The target was an acyl dehydratase from Alteromonadaceae.

Target sequence: MMNFESVDALDKHVGKALGVSPWFNLSQQQVNAFADTTLDFQGIHLNADAARASGFDAPIAHGYLLLALLPHLAQQVYSVDGMTSKINYGLDRCRFITPVPADAEVRASFALVEVLHKPKGIQLTVDAELQIRDHDKPAVVARTLALLIP

Starting binder sequence: HRTRAEVQVEILQELPGLSEEQRAFLAELRAEVERDPERGQDSMFGPAQAPGRTAEDLRRLKDEFLEAGERMREVLGAEVLERFVAALARRR

Backbone model:
């Protein structure tokens, strides 16, 4: 857990790693809940026979679910004192590289790319890479933008 | 003009060594698929997004497809479904 006591401390960390999250188990139940929330009921996420018909050994998580996990994983890696809220501002890029089976373990590494000072607060650009346990290639590579408001 | 579900059922019907019960099941499934043109982009395994479908429609269809998938596994069995997967792979 890396804590920044000030924006100045954060500015000095630009270009450096923020850390790596603990392993997180991405359960089939979470995949089912995401399907229900987003109305994406493709069989490859929900049914083992459908997944196999598409060339997967087991149901796979939605790509957007993997992206949506990044803020939770980041919360376990770094914090900035004096900020009351963090708003997902956008993405510069995102790639879904390796499918993640339900019940696989994932973790994310984060690096601080940029800090921009704005009238409302600060904008962070953070590179994130989601890893699958025992896999060489990442599941997701993303450059994320967040707005921190004091 | 054949739907994705119609093609998939035809592939199943073409498998060798099906029992009379399995053939009858697939014939009923084929007829059901042909009677419902609103499922034109649906697969045997799940609903597609389509104009005019509400969230309630999609959740109802999802439940129907999951239940149908369980019935399919019960009647066809794992061995027939494995041969279906292999047949799909050969057509790619």
């Amino acid at each position: 857990m890396m804590n920044f006591e000030s924006v100045d401390a954060l500015d000095k960390h630009v270009g450096k790693a923020l850390g790596v999250s603990p392993w997180f188990n991405l359960s089939q139940q979470q995949v089912n809940a995401f399907a229900d929330t987003t109305l994406d009921f493709q069989g490859i996420h929900l049914n083992a026979d459908a997944a196999r018909a598409s060339g997967f050994d087991a149901p796979i998580a939605h790509g957007y679910l993997l992206l949506a996990l990044l803020p939770h994983l980041a919360q376990q890696v770094y914090s900035v004192d004096g900020m009351t809220s963090k708003i997902n501002y956008g993405l510069d890029r995102c790639r879904f590289i390796t499918p993640v089976p339900a019940d696989a373990e994932v973790r994310a590494s984060f690096a601080l790319v940029e800090v921009l000072h704005k009238p409302k607060g600060i904008q962070l650009t953070v590179d994130a890479e989601l890893q699958i346990r025992d896999h060489d290639k990442p599941a997701v590579v993303a450059r994320t933008l967040a707005l921190l408001i004091p | 003009h054949r739907t994705r579900a119609e093609v998939q059922v035809e592939i199943l019907q073409e498998l060798p060594g099906l029992s009379e019960e399995q053939r009858a099941f697939l014939a009923e499934l084929r007829a059901e698929v042909e009677r419902d043109p609103e499922r034109g982009q649906d697969s045997m395994f799940g609903p597609a997004q389509a104009p005019g479908r509400t969230a309630e429609d999609l959740r109802r269809l999802k439940d129907e497809f999951l239940e149908a998938g369980e019935r399919m596994r019960e009647v066809l069995g794992a061995e027939v479904l494995e041969r279906f997967v292999a047949a799909l792979a050969r057509r790619r």

All structures and binding outcomes described here were computed, and none was measured.

## Variant 1: Lys62Trp

Lys62, in the binder's fourth helix, packed against the target's Phe41. Replacing it with tryptophan was predicted to impair binding, and the parent sequence was kept. The variant could not be placed on the target with confidence, so its contacts were unknown. A rigid, bulky ring may have fitted poorly where a flexible, positively charged chain had lain.

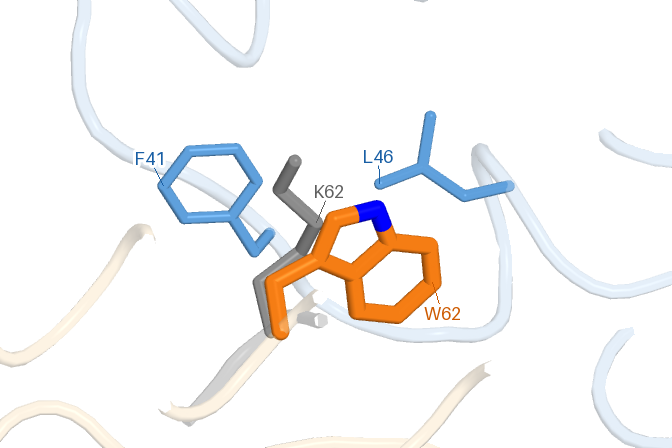
Lys62Trp near the target's Phe41 and Leu46, with the old side chain in gray, the new one in orange and target residues in blue. In every panel, a dashed line is a polar contact in that particular model; the text goes by what most predictions agree on, which may be fewer bonds.

## Variant 2: Arg73Glu

Further along the same helix, Arg73 formed a salt bridge with the target's Asp49. The substitution to glutamate was predicted to be deleterious and was dropped. No reliable bound structure emerged, but the likely cause was electrostatic: reversing the charge would turn an attraction to Asp49 into a repulsion.

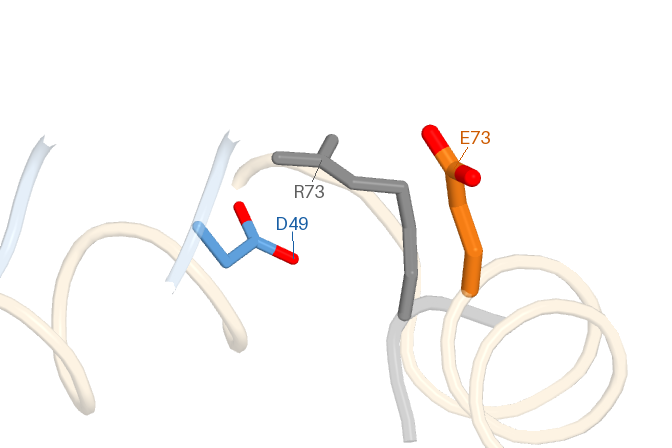
Arg73Glu beside the target's Asp49.

## Variant 3: Glu34Arg and Lys62Arg

Glu34, in the binder's second helix, had no steady contact with the target, while Lys62 lay against the target's Phe41. Changing both to arginine was predicted to improve binding, and this variant became the parent sequence.

Arg34 made no steady contact either. Arg62 kept the packing on Phe41 and added a salt bridge to the target's Asp36. The binder's Phe45 also gained a backbone hydrogen bond with the target's Gly43 and lost its packing on Asp49. Arginine's longer reach offered a plausible explanation for the gain, although neither substitution was tried alone.

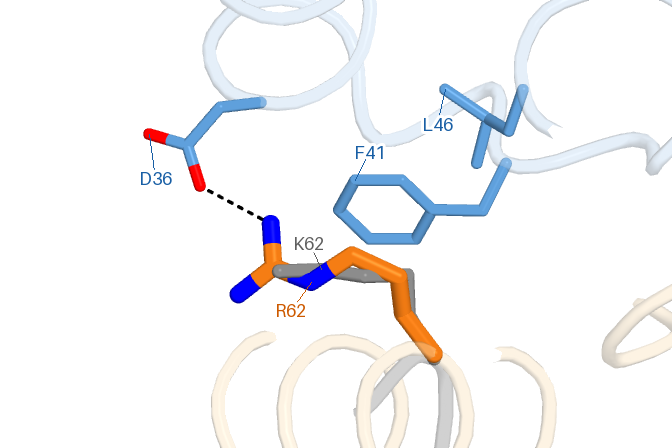
Lys62Arg with the target's Asp36, Phe41 and Leu46.

## Variant 4: Gln49Phe

The binder's Gln49, in a loop, had hydrogen-bonded to the backbone of the target's Leu39 in the starting design but had no steady contact in the parent sequence. Phenylalanine here was predicted to be neutral and was not adopted. The ring found no lasting partner, suggesting that the position contributed little at this stage.

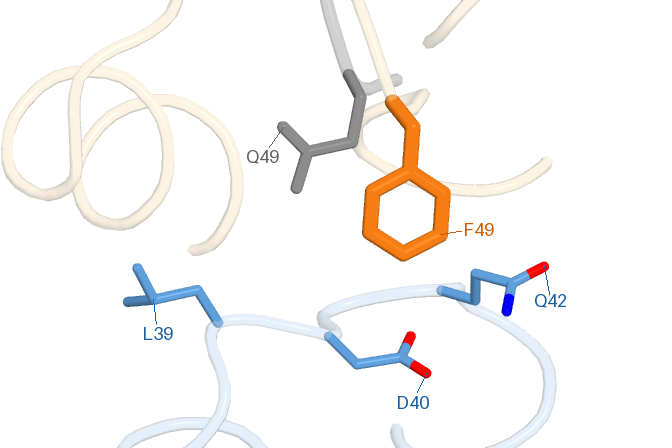
Gln49Phe near the target's Leu39, Asp40 and Gln42.

## Variant 5: Arg59Ser

Arg59, in the fourth helix, engaged the target's Asp36 through a salt bridge, a hydrogen bond to its backbone and packing, and also lay against Phe41. Substituting serine was predicted to impair binding severely, so arginine stayed. The model gave no dependable placement for this variant. Serine presumably lacked both the length and the charge to hold Asp36.

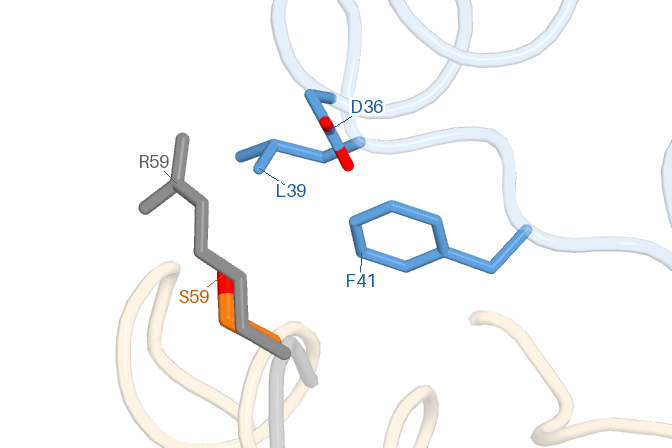
Arg59Ser with the target's Asp36, Leu39 and Phe41.

## Variant 6: Val85Ala

In the binder's fifth helix, Val85 packed on Arg52 and Ala53 of a target helix. Trimming it to alanine was predicted to be beneficial, and the substitution was carried forward.

Ala85 only grazed those residues. Elsewhere, the binder's Phe45 regained its packing on the target's Asp49 and lost the hydrogen bond with Gly43, while the binder's Gln49 again bonded to the target's Leu39 backbone. The smaller side chain may have let the helices settle more comfortably, but the contacts did not clearly explain the gain.

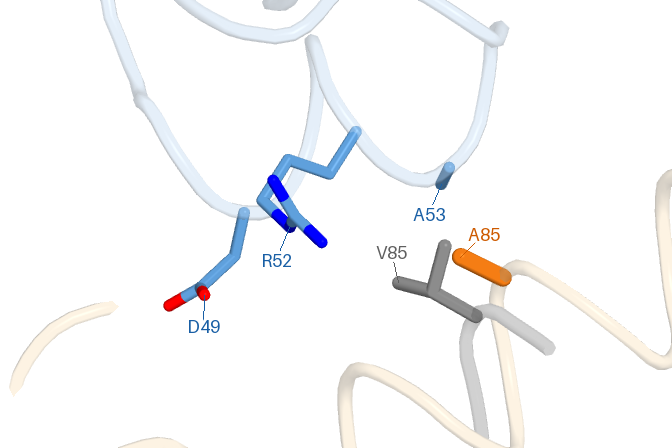
Val85Ala facing the target's Asp49, Arg52 and Ala53.

## Variant 7: Phe45Thr

Phe45, in the binder's third helix, rested on the target's Asp49, Ala50 and Ala53. Threonine in its place was predicted to improve binding greatly, giving a new parent sequence.

Thr45 gave up that packing and made a backbone-to-backbone hydrogen bond with the target's Gly43. The binder's Phe65 now packed on the target's Gly43, Asn47 and Ala50, while Arg59 lost its packing on Asp36 but kept its polar contacts. Phe45 had made the same backbone bond earlier, so the likelier benefit was that removing the ring let the fourth helix reach this surface.

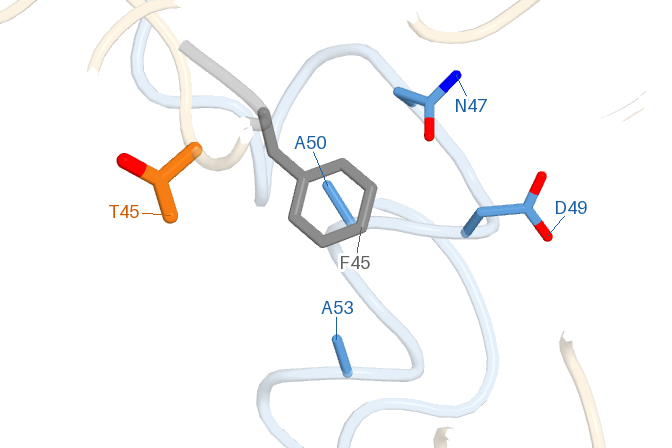
Phe45Thr with the target's Asn47, Asp49, Ala50 and Ala53.

## Variant 8: Glu14Ala

Glu14 sat in the binder's first helix and had no steady contact with the target. Its replacement by alanine was predicted to be neutral, and the parent sequence stood. Ala14 made no steady contact either, as expected for a position away from the interface.

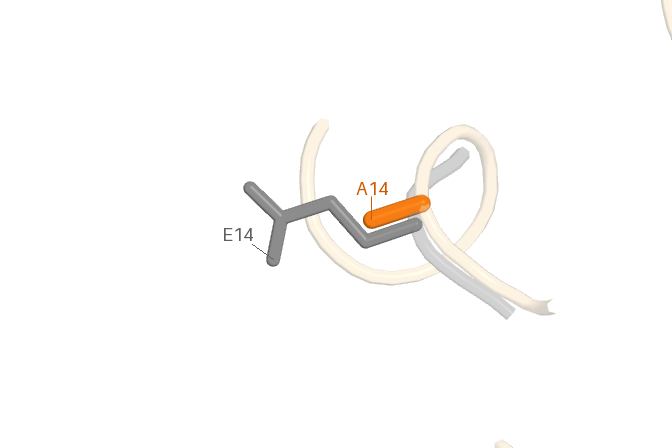
Glu14Ala, with no target residue close enough to be drawn.

## Variant 9: Phe65Thr

Phe65, in the fourth helix, covered the target's Gly43, Asn47 and Ala50. A change to threonine was predicted to be strongly deleterious and was rejected. The bound arrangement became too uncertain to read. Glycine and alanine leave room for a large side chain to approach, and the short, polar threonine probably could not fill that space.

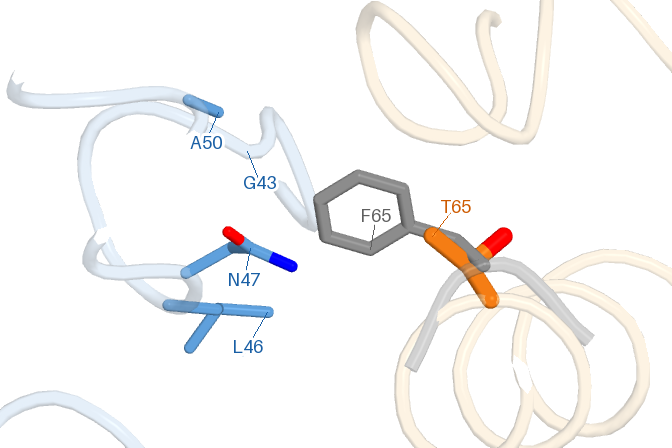
Phe65Thr with the target's Gly43, Leu46, Asn47 and Ala50.

## Variant 10: Glu82Trp and Ala85Leu

Both positions lay in the fifth helix, where Glu82 had no steady target contact in the parent sequence and Ala85 packed on the target's Arg52. Together, tryptophan at 82 and leucine at 85 were predicted to impair binding greatly, and neither was kept.

Trp82 found no steady partner. Leu85 packed on the target's Arg52 and Ala53, but the binder's Leu81 lost contact with the target's Asp49. Extra bulk at 85 may have levered the helix away, which would agree with alanine having been favored over valine, though Trp82 could also have been responsible.

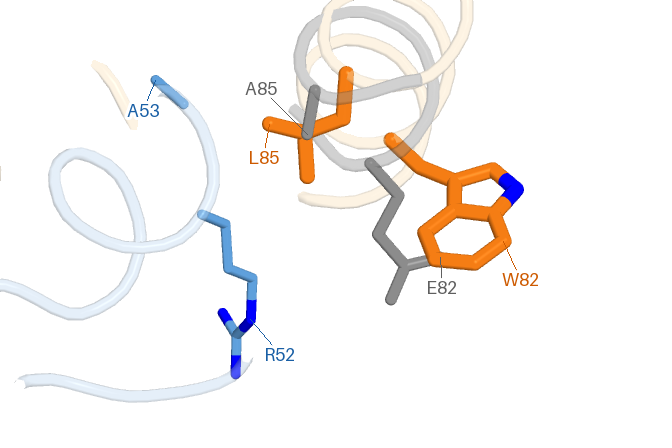
Glu82Trp and Ala85Leu near the target's Arg52 and Ala53.

## Variant 11: Arg59His

The binder's Arg59 held the target's Asp36 by a salt bridge and a hydrogen bond to its backbone, and packed on Phe41. With histidine here, the variant was predicted to bind less well and was set aside. His59 still packed on Phe41 but no longer engaged Asp36. Like serine, histidine is shorter than arginine and usually uncharged, so the lost hold on Asp36 was the probable cause.

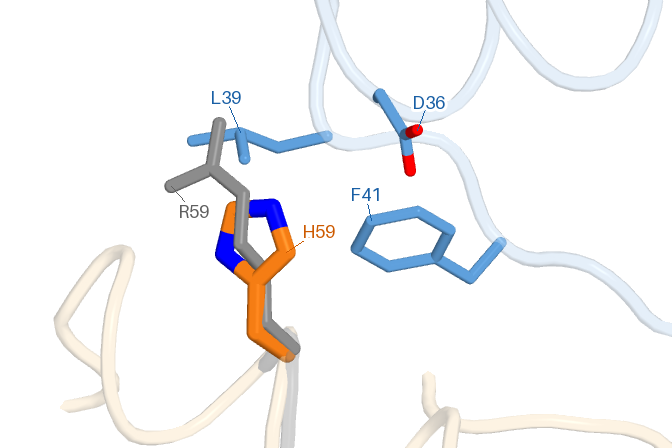
Arg59His with the target's Asp36, Leu39 and Phe41.

## Variant 12: Leu58Gln

Leu58, in the fourth helix, packed against the target's Phe41. Glutamine at this position was predicted to be deleterious, and leucine was retained.

Gln58 still touched Phe41 and added a hydrogen bond to the backbone of the target's Leu39. However, the neighboring Arg59 lost its salt bridge and hydrogen bond with the target's Asp36. The new bond apparently did not make up for that loss and for placing a polar amide against an aromatic ring.

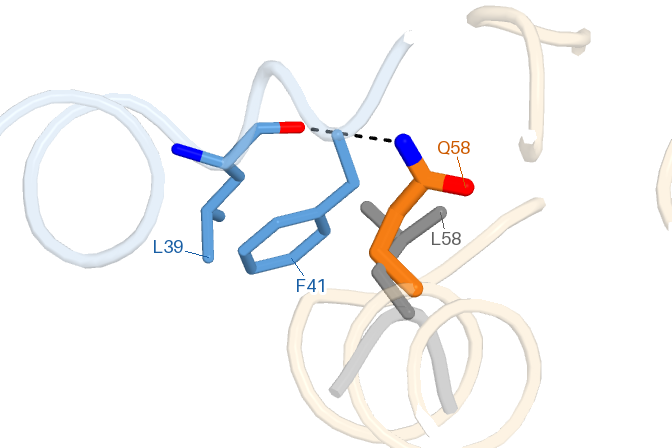
Leu58Gln with the target's Leu39 and Phe41.

## Variant 13: Gly69Trp

Gly69 lay one turn beyond Phe65 in the fourth helix and made no steady target contact. Introducing tryptophan was predicted to improve binding, and the variant became the parent sequence.

Trp69 packed on the target's Asn47, Asp49 and Ala50, and the binder's Leu66 gained contact with the target's Leu46. The broad ring probably filled space that glycine had left empty. Replacing glycine may also have steadied the helix.

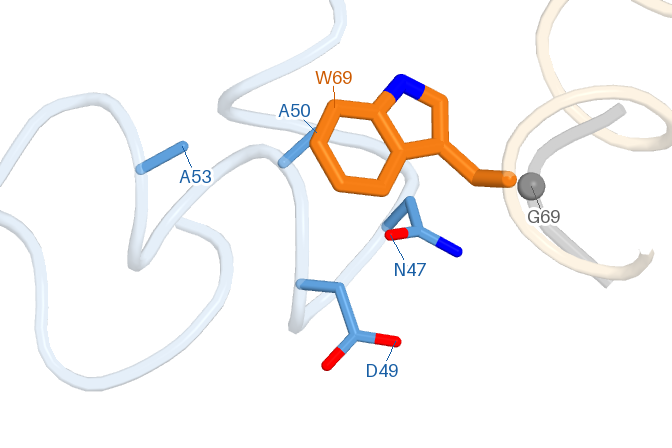
Gly69Trp with the target's Asn47, Asp49, Ala50 and Ala53.

## Variant 14: Thr45Phe

The binder's Thr45 contacted the target through its backbone hydrogen bond with Gly43. Restoring the original phenylalanine was predicted to impair binding, so threonine remained.

Phe45 kept that bond and packed on the target's Ala53, while the binder's Arg59 and Arg62 gained packing on the target's Asp36 and Leu46, respectively. The binder's Phe65, though, lost contact with Asn47 and Ala50. This supported the idea that a ring at 45 interfered with how the fourth helix sat on the target.

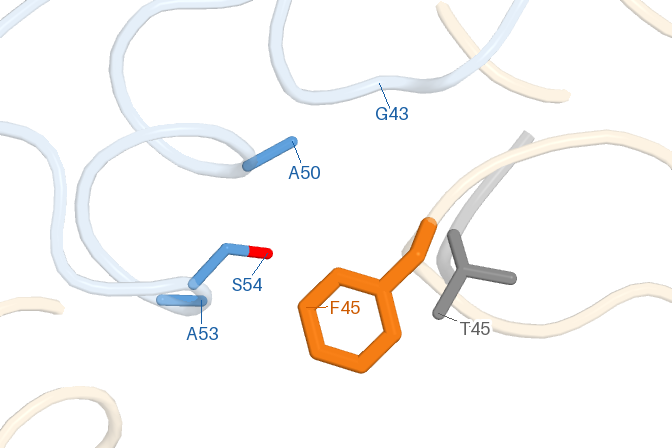
Thr45Phe with the target's Gly43, Ala50, Ala53 and Ser54.

## Variant 15: Phe65Met

In the parent sequence, the binder's Phe65 lay over the target's Gly43, Asn47 and Ala50. Methionine was predicted to be neutral here and was not carried forward.

Met65 packed only on Gly43, and the binder's Arg62 gained contact with the target's Leu46. Unlike threonine, methionine is long and nonpolar, which may have been enough, particularly with Trp69 now present to cover Asn47 and Ala50. It also suggested that losing Phe65's contacts with those residues did not fully explain the previous variant.

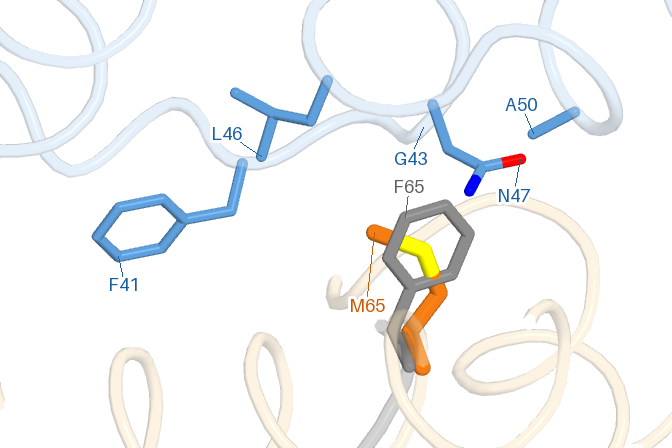
Phe65Met with the target's Phe41, Gly43, Leu46, Asn47 and Ala50.

## Variant 16: Arg62Gln

The binder's Arg62 formed a salt bridge with the target's Asp36 and packed on Phe41. The substitution to glutamine was predicted to be highly deleterious and was discarded.

Gln62 packed on the target's Phe41 and Leu46 but could not form the salt bridge, and the binder's Leu66 lost contact with Leu46. Together with the tryptophan result, this pointed to a need for a long, positively charged side chain at 62.

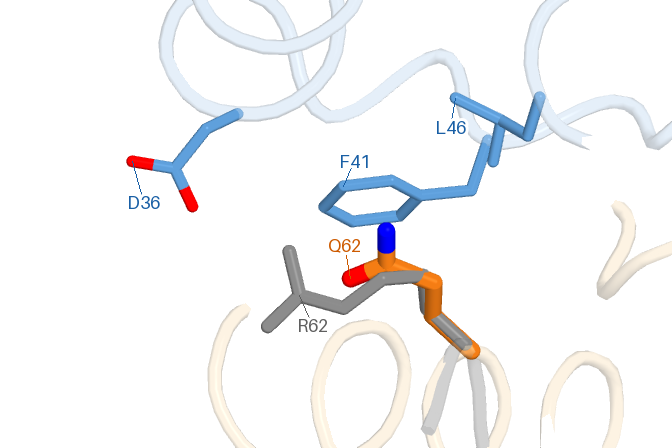
Arg62Gln with the target's Asp36, Phe41 and Leu46.

## The resulting design

The best design was variant 13, which carried Glu34Arg, Phe45Thr, Lys62Arg, Gly69Trp and Val85Ala. It was predicted to bind far better than the starting design, with a confidently modelled interface.

Final binder sequence: HRTRAEVQVEILQELPGLSEEQRAFLAELRAEVRRDPERGQDSMTGPAQAPGRTAEDLRRLRDEFLEAWERMREVLGAEVLERFAAALARRR

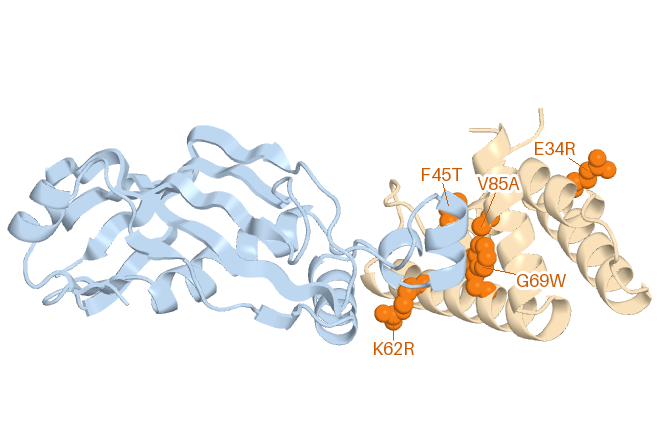
The final complex, with the target in pale blue, the binder in pale orange and the side chains that differ from the start as orange spheres.

The predictions favored an interface carried by the binder's fourth helix. At one end, they favored arginines at 59 and 62, which paired with the target's Asp36 and lay against Phe41, beside a nonpolar Leu58. In the middle, they favored large hydrophobic side chains over the target's Gly43, Asn47 and Ala50: phenylalanine or methionine at 65 and tryptophan at 69. At the other end, arginine at 73 was preferred to glutamate opposite the target's Asp49, even though it sat near the target's like-charged Arg52 in the final model.

On the flanks, smaller residues were favored, with threonine at binder position 45 and alanine at 85. The binder's Pro47, Ala55, Leu66, Leu81, Leu88 and Arg92 also touched the target but were never varied, while single substitutions at binder positions 14 and 49 made little predicted difference. The changes that the predictions argued against were removing the positive charges facing the target's Asp36 and Asp49, placing glutamine at 58 or a short polar residue at 65, and adding bulk at 45 or at 82 and 85 together.